User: The target is a flavodoxin domain-containing protein from Sedimentibacter saalensis.

Target sequence: MKTLIVYYSAYRKNTEKIAECMAGQFCGDLVHAKDYNENDVNNYELVGFGSGVYNQKMHPSIFKAIEKSNLQNKNTFVFSTSAVGIKKYNNDAIKLLLDKNAKVVGSFSCRGFFTTKILDIFGGTAKGHPNNVDFQNAEKFAEKIMKEIN

Starting minibinder: NRIIRELIGMHKEAVAMASGFYDILNDLYNRGYPEDSPEVMETEDILQSLDKIMISLLRMMEELAQ

Predicted complex (target, then binder):
């Protein structure tokens, strides 16, 4: 199954690490959202979209990538990392995918380490995340999708 | 600054609560609760509220530190 993972990851690379883990399991390709070409999805059977969560929302570049792409009947999934690791933050991207008639086959989230200058004194939020359990859960998520599609 | 120290303390408490509810969320999933179950949705709502509280505390600390 040919898989493309489109991701935005900033300073801490929490989302990049999860995206790399999933790409390894899928034997798929990675592209950072800033380098994404909307026509590349035509070459893939499965396309994932993911970013960190900033102020309750996934990064705008993920929404832009979805908006500019022809995803009708394409198998897609959404993933995010955040201080609290909830799937609720994926819902707006999922809604946009459904509005574009994509098939949403999965949603994944985990905690990712966050800090500011002030928080550095006591180690930030979600220190140590993503951890080995989060990576194992990302691999299981990829395995589940591959079973469901095949 | 005493006010900033109090905000740091409140943030630490919010972080501890978030970790506890995240463990509850994972336990619900491990027990087979679906994403749209009332238990999962309520737990995610609590976690989202704690995330908002943690962000607000950070903004207040940054403002006072200027």
């Amino acid at each position: 199954m040919k898989t493309l993972i489109v991701y935005y990851s900033a300073y801490r690379k929490n989302t990049e690490k999860i995206a790399e883990c999933m790409a390894g399991q899928f034997c798929g390709d990675l592209v950072h959202a800033k380098d994404y070409n909307e026509n590349d999805v035509n070459n893939y059977e499965l396309v994932g979209f993911g970013s960190g969560v900033y102020n309750q929302k996934m990064h705008p570049s993920i929404f832009k990538a979805i908006e500019k792409s022809n995803l009708q009947n394409k198998n897609t999934f959404v993933f995010s990392t955040s201080a609290v690791g909830i799937k609720k933050y994926n819902n707006d991207a999922i809604k946009l995918l459904l509005d574009k008639n994509a098939k949403v086959v999965g949603s994944f989230s985990c905690r990712g380490f966050f800090t500011t200058k002030i928080l550095d004194i006591f180690g930030g939020t979600a220190k140590g995340h993503p951890n080995n359990v989060d990576f194992q859960n990302a691999e299981k998520f990829a395995e589940k999708i591959m079973k469901e599609i095949n | 600054n005493r006010i900033i120290r109090e905000l740091i303390g409140m943030h630490k408490e919010a972080v501890a609560m978030a970790s506890g509810f995240y463990d509850i969320l994972n336990d619900l999933y491990n027990r087979g609760y679906p994403e749209d179950s009332p238990e999962v949705m309520e737990t995610e709502d609590i976690l989202q509220s704690l995330d908002k509280i943690m962000i607000s505390l950070l903004r207040m600390m940054e403002e006072l530190a200027q």

All structures and binding effects here are a prediction model's estimates, presumably sensible but not measured.

Binder L47, in helix 2, rests against the target's V84 and I86. What does L47V do?

Model: The calculation strongly disfavors it, and the binder can no longer be placed reliably. Valine is shorter and less suited to a helix, so it probably fails to cover this hydrophobic patch.

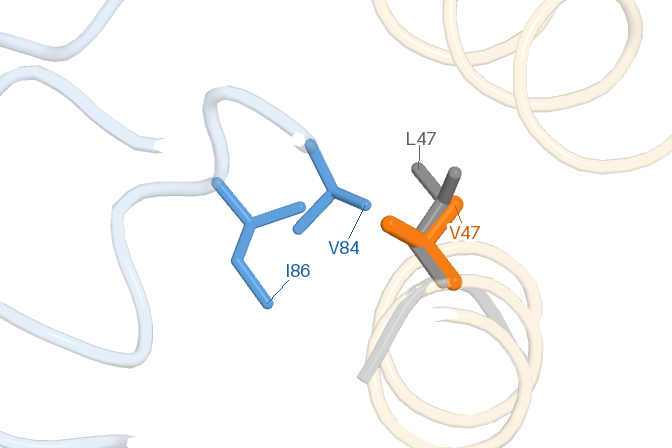
L47V overlaid on the reference pose, with the old side chain gray, the new one orange, and target V84 and I86 blue. Each close-up shows one of several predicted models, with close polar atoms joined by dashes; a bond that most other predictions lack is treated as absent in the text.

User: Binder E44 touches target I86 and hydrogen-bonds to the backbone of target K87. How about E44H?

Model: This design is heavily disfavored, with no dependable binding pose. Histidine likely cannot reproduce the carboxylate's hold on the backbone of that target loop.

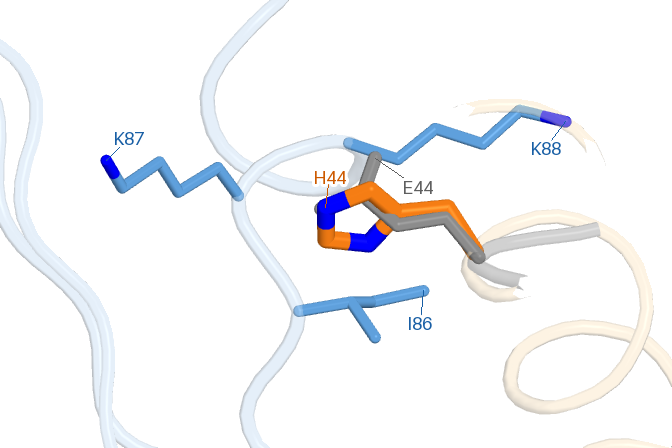
E44H overlaid on the reference pose beside target I86, K87 and K88.

User: And E44K, at the same backbone contact?

Model: It is also strongly disfavored, and the binder's placement is uncertain. Lysine cannot accept a hydrogen bond, and target K87 and K88 may repel its charge.

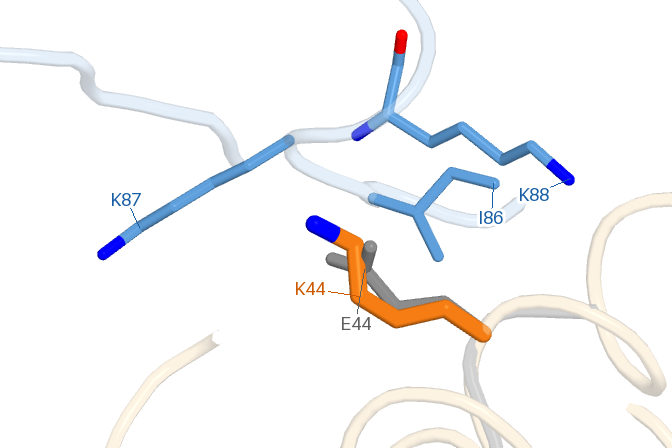
E44K on the reference pose, with target I86, K87 and K88.

User: Binder D51 hydrogen-bonds to target Q56 and Y89 and touches V84. What happens with D51P?

Model: The calculation disfavors it by a wide margin and finds no convincing complex. Proline lacks the carboxylate for those bonds and probably distorts helix 2 as well.

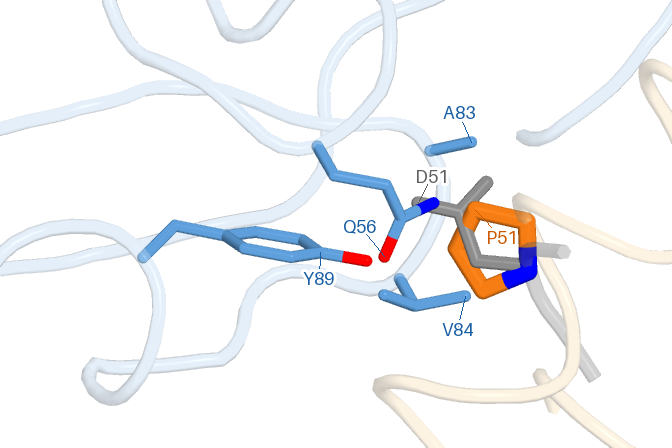
D51P on the reference pose, among target Q56, A83, V84 and Y89.

User: Back at binder E44, beside target I86 and K87, what about E44D?

Model: It is strongly disfavored. D44 touches target I86 and K88 but misses the backbone bond, and binder Q48 loses its bond to target Q56. Taken together, the substitutions here suggest that glutamate's reach matters along with its acidic group.

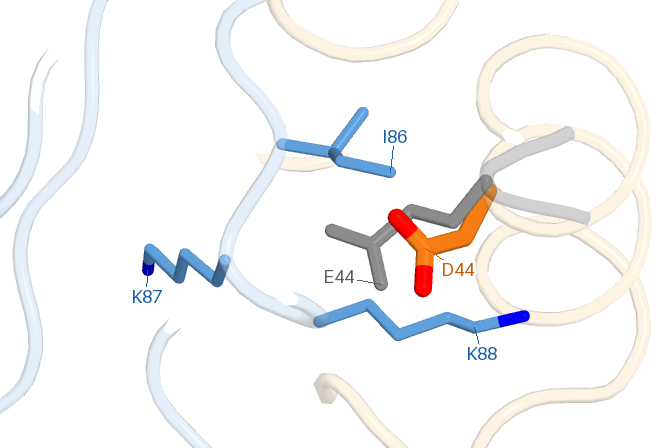
E44D beside target I86, K87 and K88.

User: In helix 1, binder Y22 lies against target V84, G85 and R111. How does Y22E fare?

Model: It is disfavored. E22 forms a salt bridge with R111 but leaves V84 and G85, while contacts elsewhere rearrange. A charge pair apparently cannot replace the ring's broad packing.

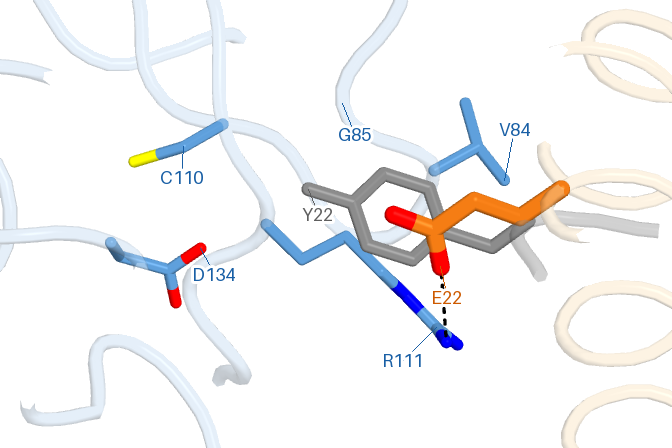
Y22E with target V84, G85, C110, R111 and D134.

User: Binder K12 has no consistent target contact. What does K12R change?

Model: The calculation is indifferent, so the starting design remains the reference. Although binder L58 gains contact with target T116, R12 finds no lasting partner, which may explain the tie.

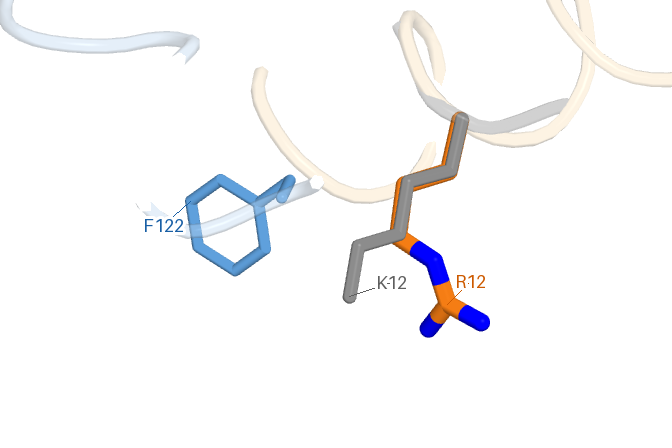
K12R with target F122.

User: Binder R5 has no stable contact, while I8 leans on target F122. What about R5M with I8G?

Model: The pair is strongly favored by the calculation and becomes the reference. M5 now meets F122, which G8 only grazes. Binder V15, Y22 and Q48 gain contacts with target T125, H129 and I86, respectively, though the Q48 side chain loses its bond to target Q56. Less bulk at position 8 may let helix 1 settle closer while methionine covers F122, but neither substitution can be credited alone.

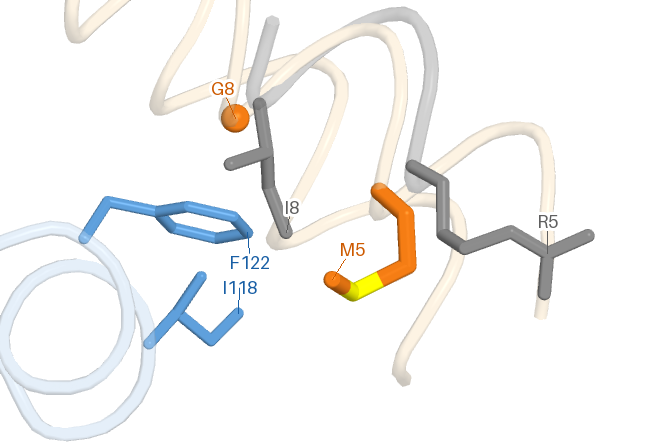
R5M and I8G near target I118 and F122.

User: Binder V15 now touches target T125. How does V15D compare?

Model: The calculation favors it, making this design the reference. D15 keeps the T125 contact and adds a salt bridge to target R111 and a hydrogen bond to the backbone of A126. Binder H11 gains a bond to T125, while binder S19 and L58 lose their links to target R111 and T116. Aspartate likely suits this spot because both a positive charge and a backbone donor lie within reach.

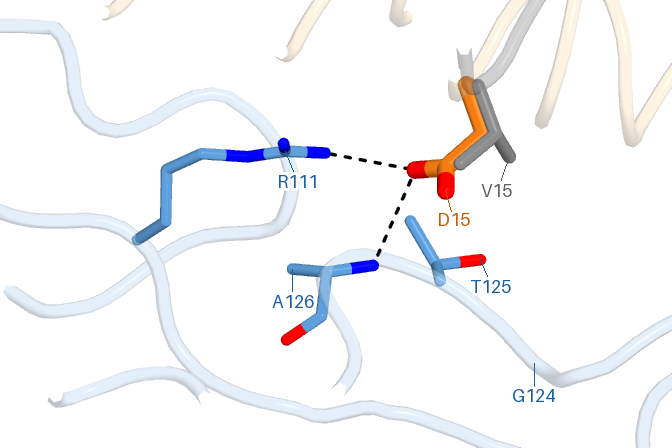
V15D among target R111, G124, T125 and A126.

User: Binder G9 only brushes target F122. What comes of G9W?

Model: It is neither favored nor disfavored. Tryptophan hardly reaches F122 either, so its bulk probably points away from the interface.

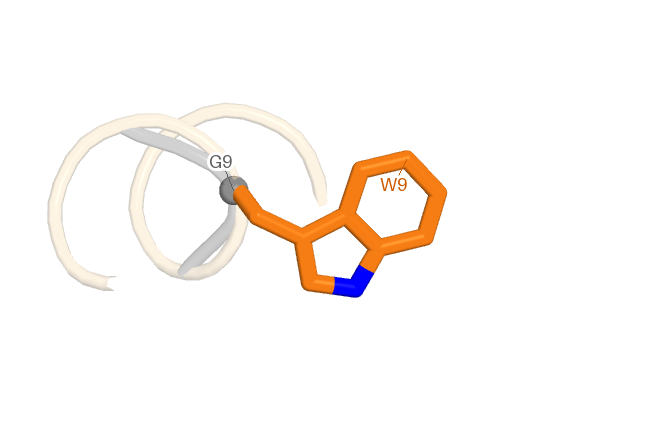
G9W, with no target residue near enough to draw.

User: Binder D51 contacts target V84 and Y89, while binder E62 skims target T116 and I118. What if D51P and E62S are combined?

Model: That design is sharply disfavored and has no trustworthy pose. D51P alone has the same effect on the starting design, so proline is the likely cause. The effect of E62S remains unresolved.

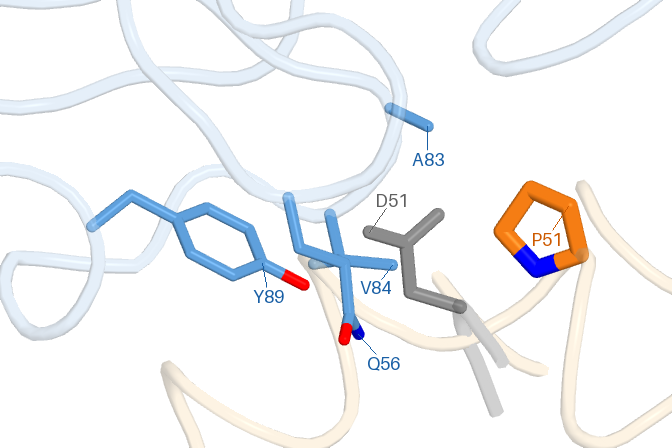
D51P overlaid on the reference pose near target Q56, A83, V84 and Y89.

User: Binder M5 sits against target F122. What about M5I?

Model: The calculation has no real preference. I5 makes only glancing contact with F122, suggesting that close packing from this position is dispensable in the reference.

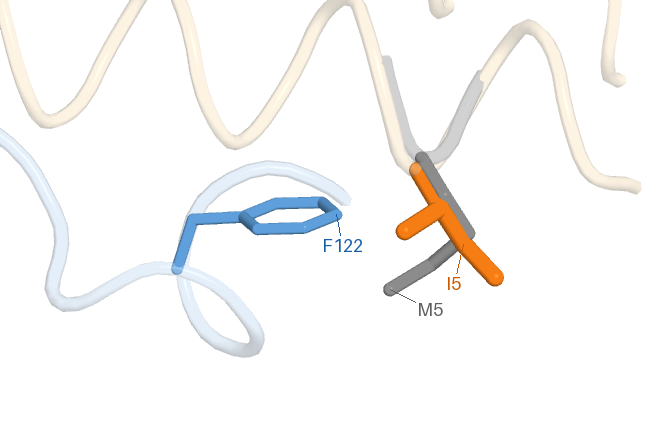
M5I beside target F122.

User: And M5F, facing the same target F122?

Model: It comes out level with the reference. F5 lies against F122, but pairing aromatic rings seems to offer nothing beyond methionine, which stays.

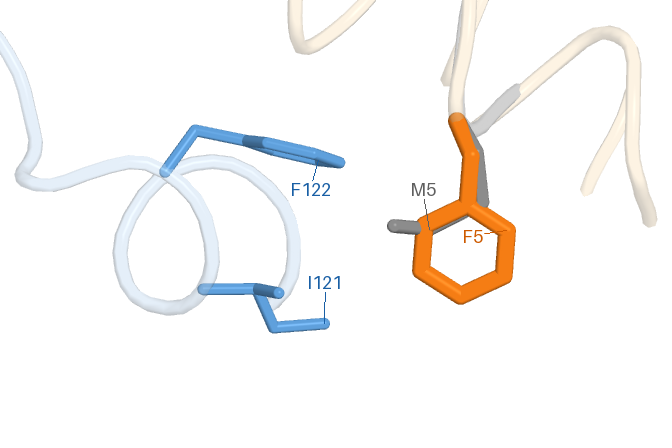
M5F near target I121 and F122.

User: Binder R59 just reaches target N55. How does R59K do?

Model: The outcome is essentially unchanged. K59 has no persistent contact, and the arginine's light touch probably contributes little.

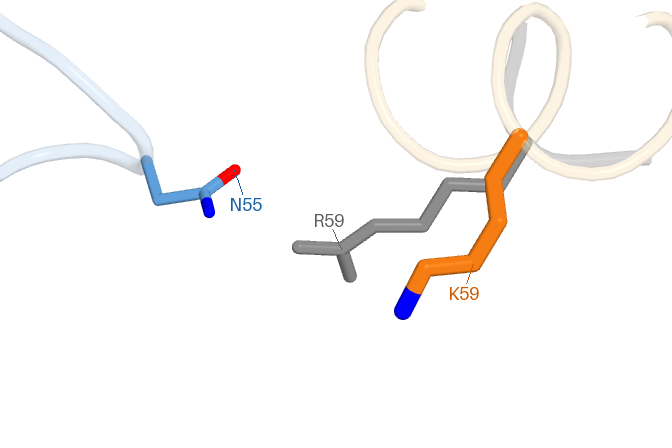
R59K with target N55.

User: Binder M10 has no regular partner, while E35, in the binder's loop, packs and forms a salt bridge with target K87. What about M10K plus E35D?

Model: Together they are neutral in the calculation. K10 stays off the target, and D35 gives up the packing but retains the salt bridge. The loop may accommodate either length of acid.

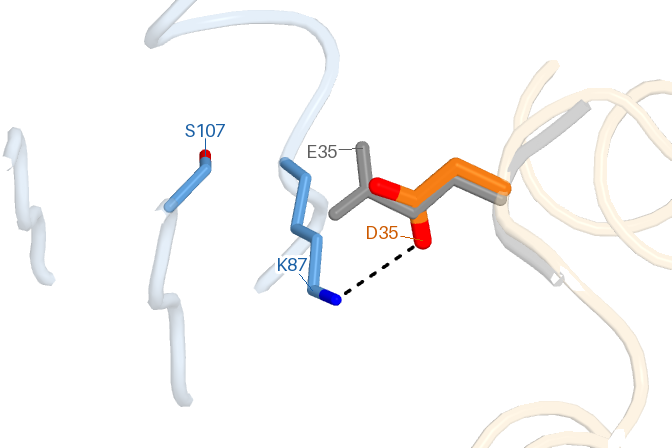
E35D with target K87 and S107.

User: Binder K52 rests on target Q56. What follows from K52Q?

Model: Neither version is favored. Q52 scarcely touches Q56, while binder Q48 regains its hydrogen bond to that residue, so the changes may offset each other.

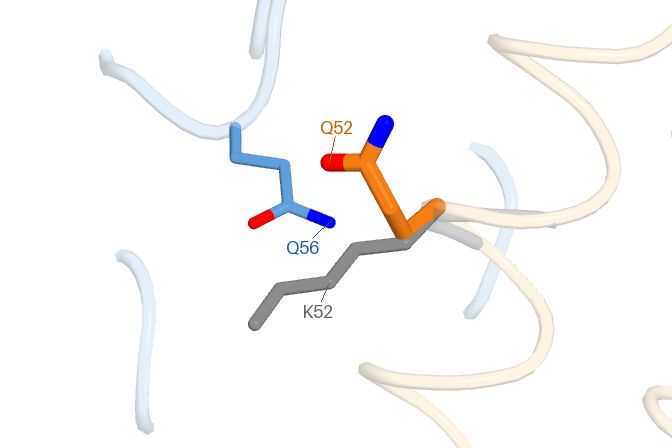
K52Q beside target Q56.

User: Binder H11 touches target L119 and hydrogen-bonds to T125. What does H11Y do?

Model: The calculation treats the two about equally. Y11 preserves both interactions and also lies against T125, so either polar ring appears able to fill the role.

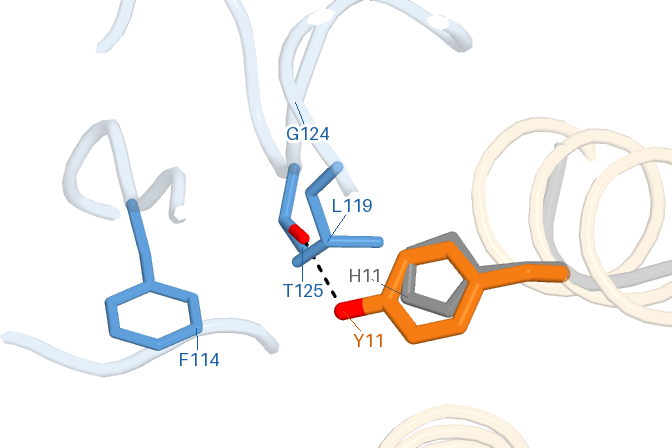
H11Y among target F114, L119, G124 and T125.

User: Binder Y29 lies against target K87, and binder R59 grazes target N55. How do Y29E and R59N fare together?

Model: They roughly tie with the reference and are not kept. E29 forms a salt bridge with K87, N59 has no steady partner, and binder I55 picks up target Q56. Charge pairing may compensate for the lost ring packing, though the substitutions' separate effects are unknown.

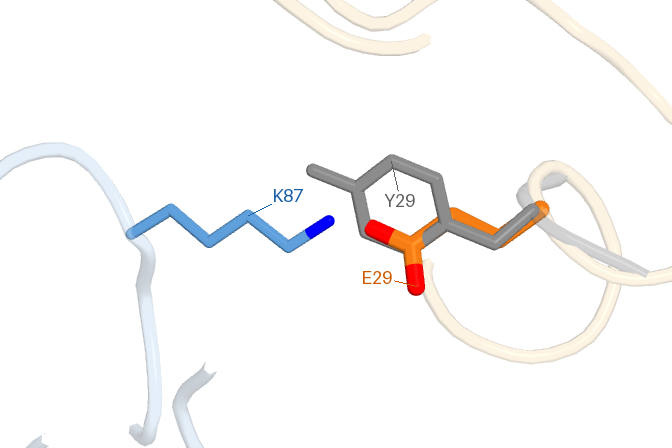
Y29E beside target K87.

User: Which design is best overall, and what does this target want from a binder?

Model: The best carries R5M, I8G and V15D, and the calculation strongly favors it over the start.

Final sequence: NRIIMELGGMHKEADAMASGFYDILNDLYNRGYPEDSPEVMETEDILQSLDKIMISLLRMMEELAQ

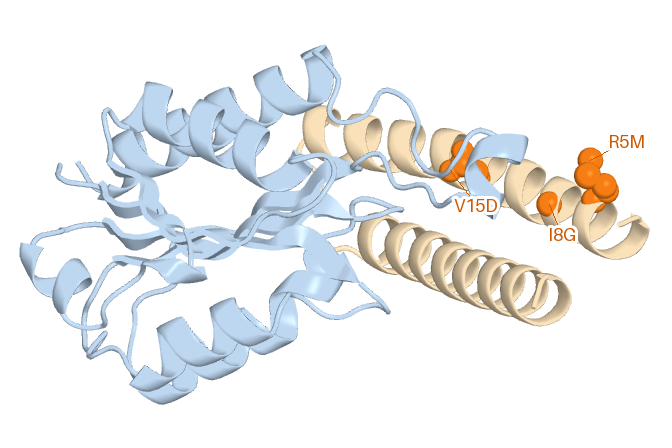
The final complex, with the target pale blue, the binder pale orange, and M5, G8 and D15 as orange spheres.

On binder helix 2, the predictions favor leucine at 47 against target V84 and I86, and glutamate at 44, long enough to reach the target backbone at K87 and K88. Binder D51 bonds to target Y89, though proline cannot separate that bond's value from helix integrity. Binder M54, L58 and M61 add modelled packing around target T125, F114, L119 and I118, but no design varies them.

On helix 1, they favor tyrosine at 22 across target G85 and R111, aspartate at 15 toward target R111 and A126, and glycine at 8 combined with a hydrophobic residue at 5 near target F122. Histidine and tyrosine serve equally at 11.

Binder positions 9, 10, 12, 29, 35, 52 and 59 tolerate the substitutions tried. For predicted binding, avoid shortening L47, shortening E44 or removing its negative charge, putting proline within helix 2, and trading the Y22 ring for a salt bridge.